# Substitutions in a nanobody against inhibitor of vertebrate lysozyme

The target was the inhibitor of vertebrate lysozyme from Methyloceanibacter superfactus.

Target sequence: MLAGETPPEWVTTFGATLDGPPTPTIPVPLDGETYTLGFTCKANDCEANQLYVLFAPQARDAWGMLASPEGISWLGRPNKRIQDAITDALRK

Starting nanobody, numbered sequentially like the target: EVKLVESGGGLVQPGGSLRLSCAASGSISSLSLMGWYRQTPGKQRDLVADILSAGNTIYGDSVKGRFTISRDNTKNTVYLQMNSLKPEDTAVYYCYGKDFLSEPYWGQGTQVTVSS

In silico complex, binder last:
């Protein structure tokens, strides 16, 4: 469950039906392992509502970065290292 | 096909200000990253600033405190407010954008000239 902030309903509905990273995905090398970063967005409002989800190998853990009109929300309480892994991957 | 169109360049005196804009159009749902690079003749392009759709920013060292990047995700438009301009800021400024999976997109560039 994504703790620390109350995600929008479209995020909660999406997560309830998802058994892995959203597609499309890119690989994220981290600490000698390959994590998976997925992207999805709100239907009919994608430009303003974007969700990036990072999965540890074998889905041991998952964290989200939600970009919405209210700003950035970190889902799953990622530490600084995980937050940086997500944002660095988006810049590469 | 995505097209980036810059505007707002020009000639300004040292200490002056300019605001650059760049609008993305075409077959695109969103850009995860938008930003600005600049290039002087004979040199490689240098990062000026970039901004993620979530609002996270990076600035080049030479422009921190003087330039401010912002974006409007609903218009796929990025802005660069340039204050306290110096002659060394003279360059062609290129808009840059990237969606989650695609290679980067570049604008055609807009000239900024800072001269007394």
């Amino acid at each position: 469950m994504l703790a620390g902030e109350t995600p929008p309903e479209w995020v909660t509905t999406f997560g309830a039906t998802l058994d892995g990273p959203p597609t499309p995905t890119i690989p994220v090398p981290l600490d000698g392992e390959t994590y998976t970063l997925g992207f999805t967005c709100k239907a009919n409002d994608c430009e303003a509502n974007q969700l990036y989800v990072l999965f540890a190998p074998q889905a041991r853990d998952a964290w989200g970065m939600l970009a919405s009109p209210e700003g950035i929300s970190w889902l799953g309480r990622p530490n600084k290292r995980i937050q940086d892994a997500i944002t660095d991957a988006l810049r590469k | 096909e995505v097209k980036l169109v810059e505007s707002g360049g020009g000639l300004v005196q040292p200490g002056g200000s300019l605001r650059l804009s760049c609008a993305a159009s075409g077959s695109i749902s969103s850009l995860s990253l938008m930003g600005w690079y600049r290039q002087t003749p004979g040199k490689q392009r240098d990062l000026v600033a970039d901004i993620l759709s979530a609002g996270n920013t990076i600035y080049g060292d030479s422009v921190k405190g003087r330039f401010t990047i912002s974006r409007d995700n609903t218009k796929n438009t990025v802005y660069l407010q340039m204050n306290s301009l110096k002659p060394e800021d003279t360059a062609v400024y290129y808009c840059y954008g990237k969606d989650f999976l695609s290679e980067p997109y570049w604008g055609q560039g807009t000239q900024v000239t800072v001269s007394s």

All structures and binding effects described here, however plausible, were computed rather than measured.

## S53I

The binder's Ser53, in CDR2, formed a hydrogen bond with target Gln50. With S53I, predicted binding held steady.

Isoleucine lost that bond and rested against target Ala67. Elsewhere, binder Ser30 gained a hydrogen bond to the target's Glu47 backbone, while binder Asp50 stopped packing against target Arg91. Gains and losses probably cancelled, and the starting design remained the current lead.

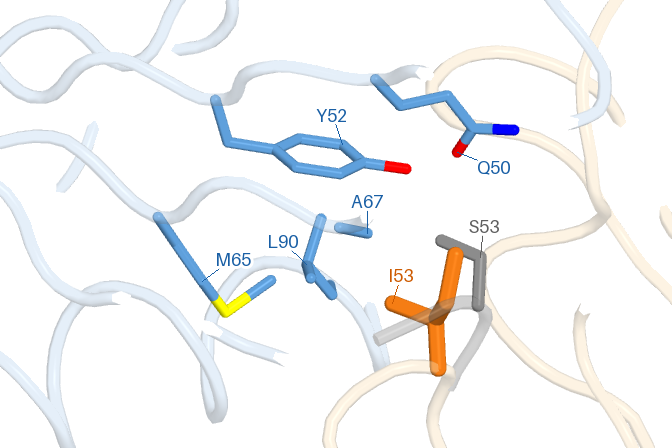
S53I (old side chain gray, new orange) near target Gln50 and Ala67 (blue). Dashes in these pictures mark polar contacts in a single prediction; the text counts only contacts that most of the models share.

## T57I

Binder Thr57, in CDR2, only grazed target Arg91. Following T57I, the target was expected to be bound about as well as by the current lead.

Isoleucine was just as peripheral, so its extra hydrophobic surface apparently had little to cover. Threonine stayed.

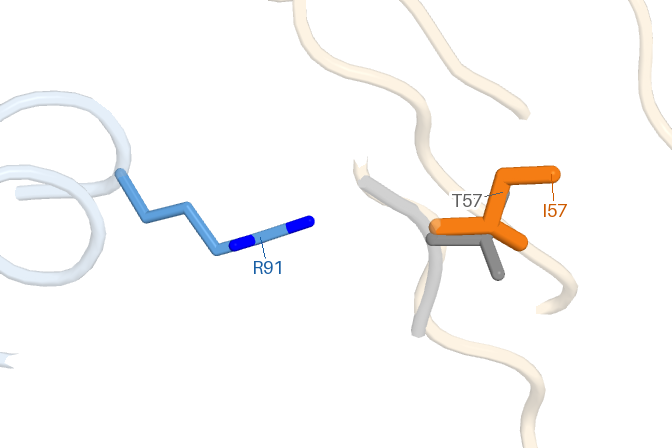
T57I beside target Arg91.

## N56D

Binder Asn56, in CDR2, made a backbone hydrogen bond with target Arg91. The N56D mutant's engagement with the target intensified in the prediction.

Aspartate preserved the bond and added a salt bridge to the same arginine. Placing a negative charge beside the positive guanidinium group, with almost no change in size, probably explained the gain. This mutant became the current lead.

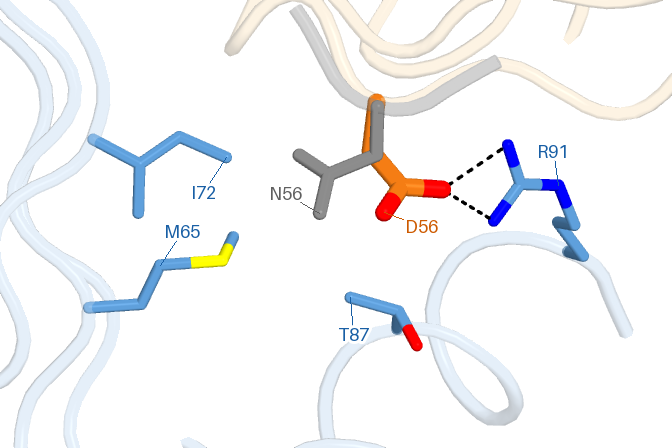
N56D with target Thr87 and Arg91.

## L101F

Binder Leu101, in CDR3, lay against target Pro24. The predicted effect of L101F was weaker binding.

The mutant could not be placed confidently on the target, leaving its contacts unknown. Aromatic rings often pair well with proline, but this site may have favored leucine's smaller, more flexible shape. Leucine was retained.

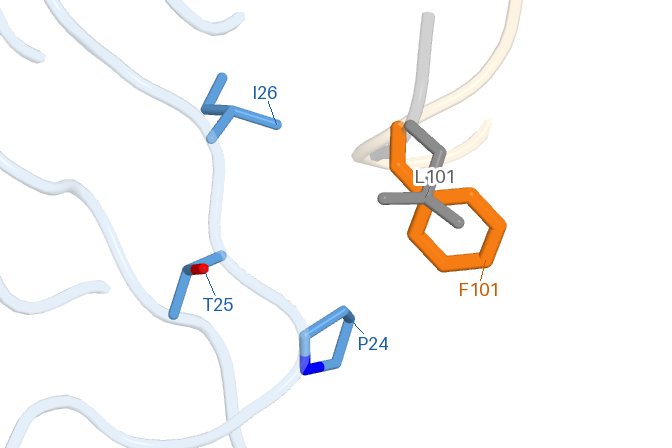
L101F near target Pro24, Thr25 and Ile26.

## S30T and D50E

Binder Ser30, in CDR1, brushed target Glu47 and Gln50, while binder Asp50, in CDR2, packed against target Arg91 and formed a salt bridge with it. When S30T and D50E were tried together, modelled binding dropped sharply.

No reliable arrangement emerged, and both were discarded. Glutamate's extra methylene might have misplaced the charge, although threonine's branching could also have contributed.

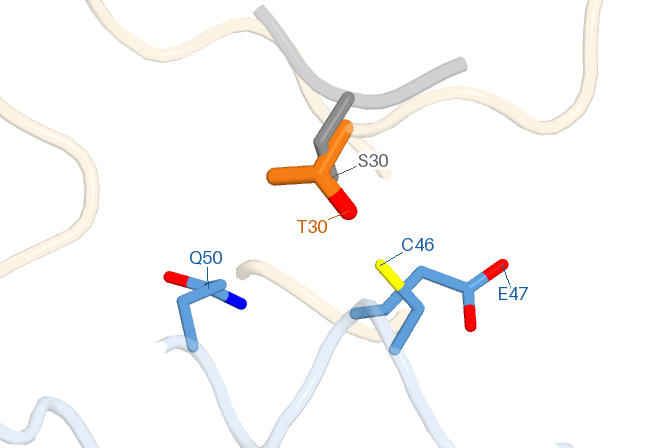
S30T near target Cys46, Glu47 and Gln50.

## S30D and S102P

Binder Ser30 lay at the fringe of target Glu47 and Gln50, and binder Ser102, in CDR3, hydrogen-bonded to the backbone of target Lys92. Following S30D and S102P, the complex was predicted to be less stable.

Its geometry was uncertain. Aspartate might have repelled target Glu47, while proline removed a hydroxyl and constrained the loop. The effects could not be separated, and neither substitution was kept.

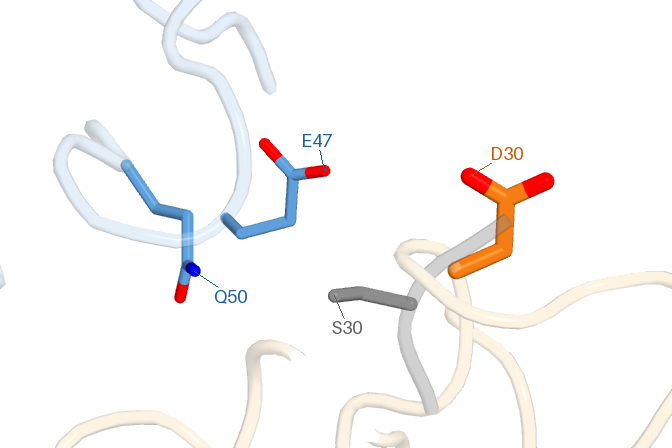
S30D near target Glu47 and Gln50.

## T57A

Binder Thr57 had only a glancing contact with target Arg91. With T57A, computed binding was essentially unchanged.

Alanine remained marginal, and binder Lys98 lost a hydrogen bond to the target's Arg91 backbone. Since both isoleucine and alanine were tolerated, this side chain seemed to contribute little. The current lead stood.

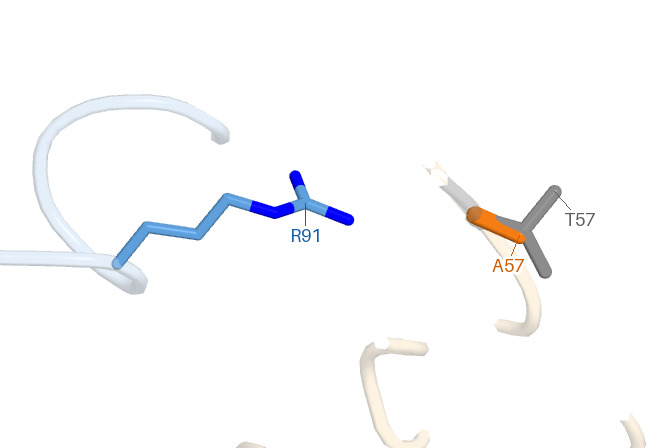
T57A beside target Arg91.

## F100L

Binder Phe100, in CDR3, nestled among target Pro24, Thr25, Ile26, Leu37, Gly38, Phe39, Tyr52 and Leu90. Following F100L, the target was expected to be bound less well than by the current lead.

No dependable binding position was found. Leucine is hydrophobic too, but probably could not fill this largely nonpolar pocket as the broad, flat ring did. Phenylalanine stayed.

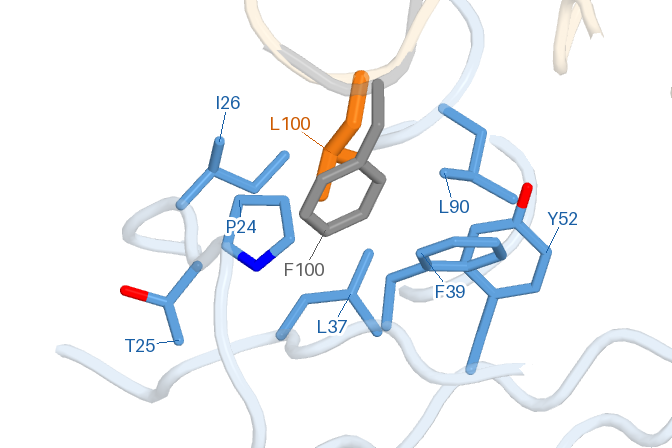
F100L among target Pro24, Ile26, Leu37, Phe39, Tyr52 and Leu90.

## I58Q

Binder Ile58, in CDR2, leaned against target Arg91. The I58Q mutant's engagement with the target was predicted to remain steady.

Glutamine also packed there, suggesting that a polar side chain could supply this contact. Binder Lys98 lost its hydrogen bond to the target's Arg91 backbone and its packing against target Lys92, without evident cost. The substitution was not carried forward.

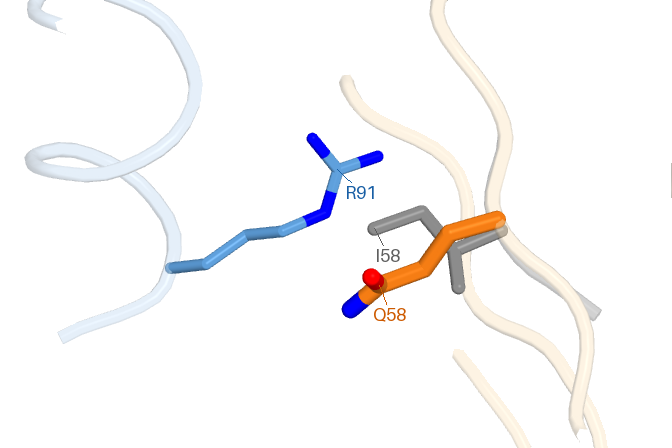
I58Q beside target Arg91.

## S32H and F100V

Binder Ser32, in CDR1, skimmed target Tyr52 and Leu90, beside the pocket holding binder Phe100. The computed effect of S32H with F100V was much weaker binding.

The complex could not be modelled with confidence, and both were dropped. Valine, smaller even than leucine, plausibly left the pocket underfilled, but histidine might also have crowded its rim.

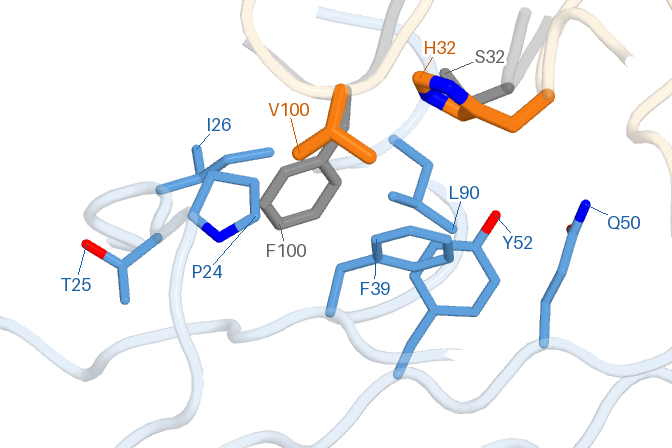
F100V and S32H near target Ile26, Phe39, Tyr52 and Leu90.

## D50Y

Binder Asp50 met target Arg91 through both packing and a salt bridge. When D50Y was tried, predicted binding fell steeply.

The mutant had no well-defined position on the target and was set aside. Tyrosine removed the charge and added bulk. Together with the earlier mutant containing D50E, this suggested a need for a short acidic side chain, though only D50Y was tested alone.

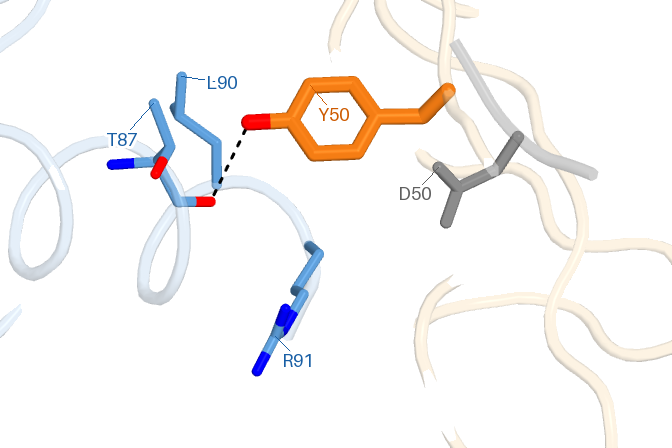
D50Y near target Thr87, Leu90 and Arg91.

## S30N

Binder Ser30 made only faint contact with target Glu47 and Gln50. Following S30N, the modelled complex was about equally stable.

Asparagine also reached target Phe39 and Cys46, but all its contacts were slight, probably too slight to matter. The current lead was unchanged.

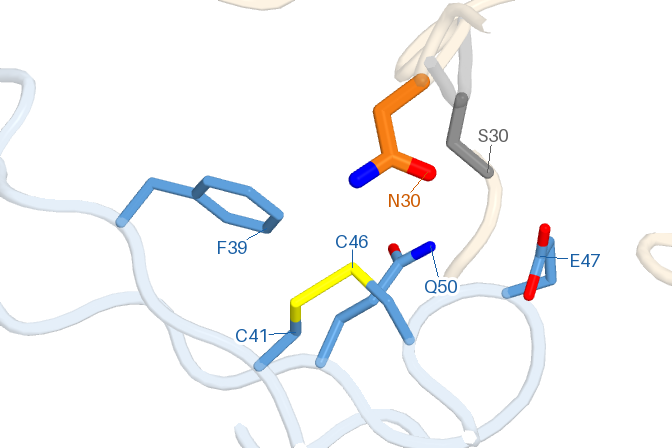
S30N near target Phe39, Cys46, Glu47 and Gln50.

## S102R

Binder Ser102 hydrogen-bonded to the target's backbone at Lys92. With S102R, predicted binding improved.

Arginine instead bonded to the backbone of target Ala89, in a helix, and packed against target Lys92. Its long side chain apparently offered both a hydrogen-bond donor with greater reach and more surface for packing. S102R joined N56D in the current lead.

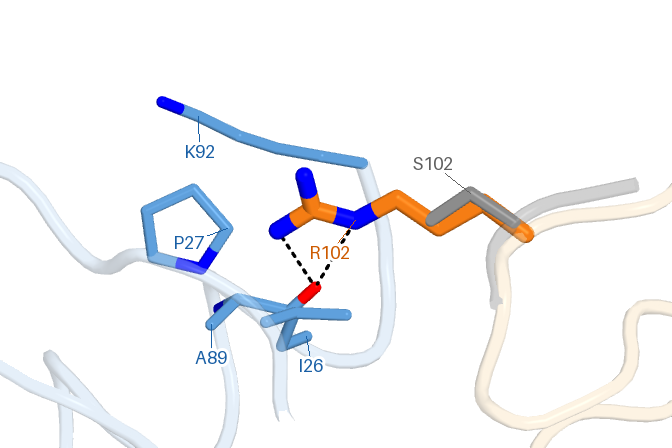
S102R among target Ile26, Pro27, Ala89 and Lys92.

## L101F

Binder Leu101, now next to Arg102, still rested on target Pro24. Following L101F in this background, the target was expected to be bound less well than by the current lead.

This time the ring could be placed, and it packed against the same proline, so the contacts did not explain the loss. Leucine was again retained.

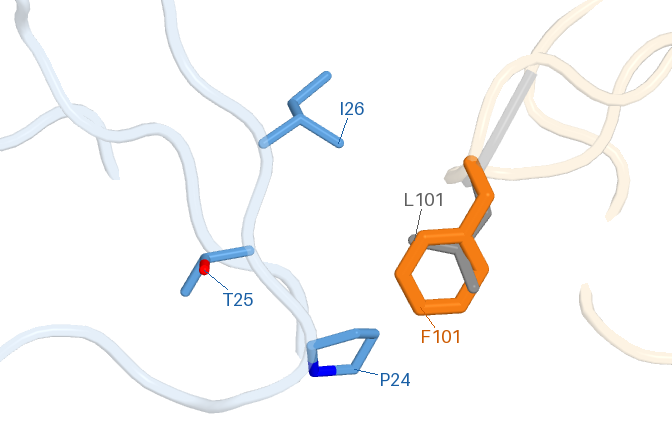
L101F beside target Pro24, Thr25 and Ile26.

## S29L and S30L

In the binder's CDR1, Ser29 lightly touched target Cys46 and Glu47, and Ser30 grazed target Phe39 and Gln50. With both S29L and S30L, the mutant's modelled engagement with the target intensified.

Leu29 made no lasting contact, whereas Leu30 packed against target Gln50. The binder's framework residues Asn73 and Thr74 now packed against target Glu47, with Asn73 also hydrogen-bonding to its backbone. Meanwhile, binder Ala54 lost its packing against target Met65, as did binder Asp56 against target Thr87.

A small shift in the nanobody's seating may have produced the gain, but neither leucine could be credited alone. Both entered the current lead.

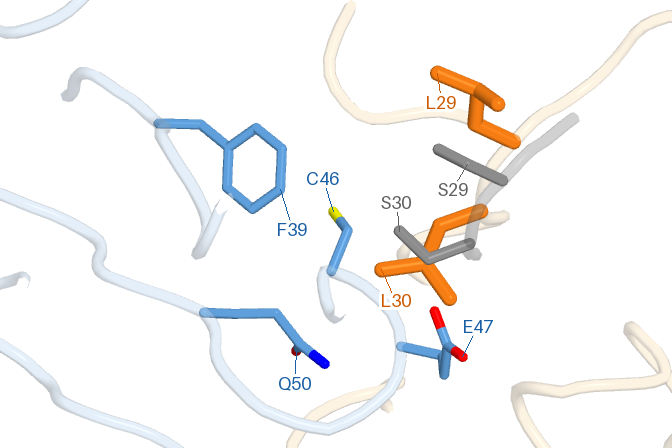
S29L and S30L near target Phe39, Cys46, Glu47 and Gln50.

## L30R and D56Y

Binder Leu30 packed against target Gln50, and binder Asp56 held target Arg91 through a salt bridge and a backbone hydrogen bond. The predicted effect of L30R with D56Y was far weaker binding.

No trustworthy complex emerged, and neither was kept. Tyrosine removed the charge that had seemed helpful in N56D, while arginine might have fitted poorly in leucine's place. Their shares of the loss were unresolved.

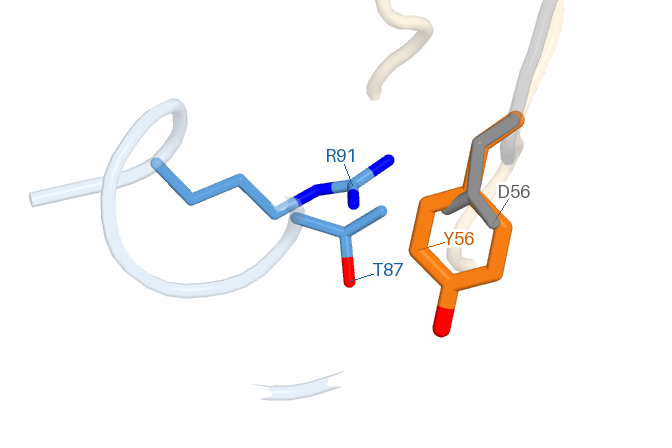
D56Y, laid onto the earlier design's pose, near target Thr87 and Arg91.

## The final design

The best design overall carried S29L, S30L, N56D and S102R. It had a confidently modelled interface and was predicted to bind far better than the starting nanobody.

Final sequence: EVKLVESGGGLVQPGGSLRLSCAASGSILLLSLMGWYRQTPGKQRDLVADILSAGDTIYGDSVKGRFTISRDNTKNTVYLQMNSLKPEDTAVYYCYGKDFLREPYWGQGTQVTVSS

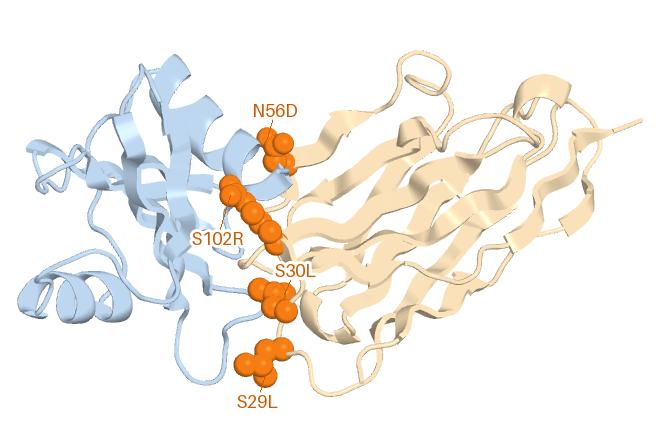
The whole final complex, with the target pale blue, the binder pale orange and side chains differing from the start as orange spheres.

## What the target wanted from a binder

The predictions favored two anchors. One was a large aromatic side chain, binder Phe100, in the pocket lined by target Ile26, Leu37, Phe39, Tyr52 and Leu90. The other was a pair of short acidic side chains, binder Asp50 and Asp56, engaging target Arg91, with binder Leu33, Leu52 and Ile58 packing around that arginine.

At the edges, they favored a long hydrogen-bond donor, binder Arg102, reaching the target's Ala89 backbone, and the binder's Leu29 and Leu30 as a pair, accompanied by framework contacts with target Glu47. Binder positions 53, 57 and 58 tolerated the alternatives tried.

The predictions argued against shrinking binder Phe100, replacing binder Asp50 with tyrosine, or putting phenylalanine at binder position 101. Glutamate at binder position 50, tyrosine at 56 and proline at 102 were also suspect, although each was tested only alongside another substitution.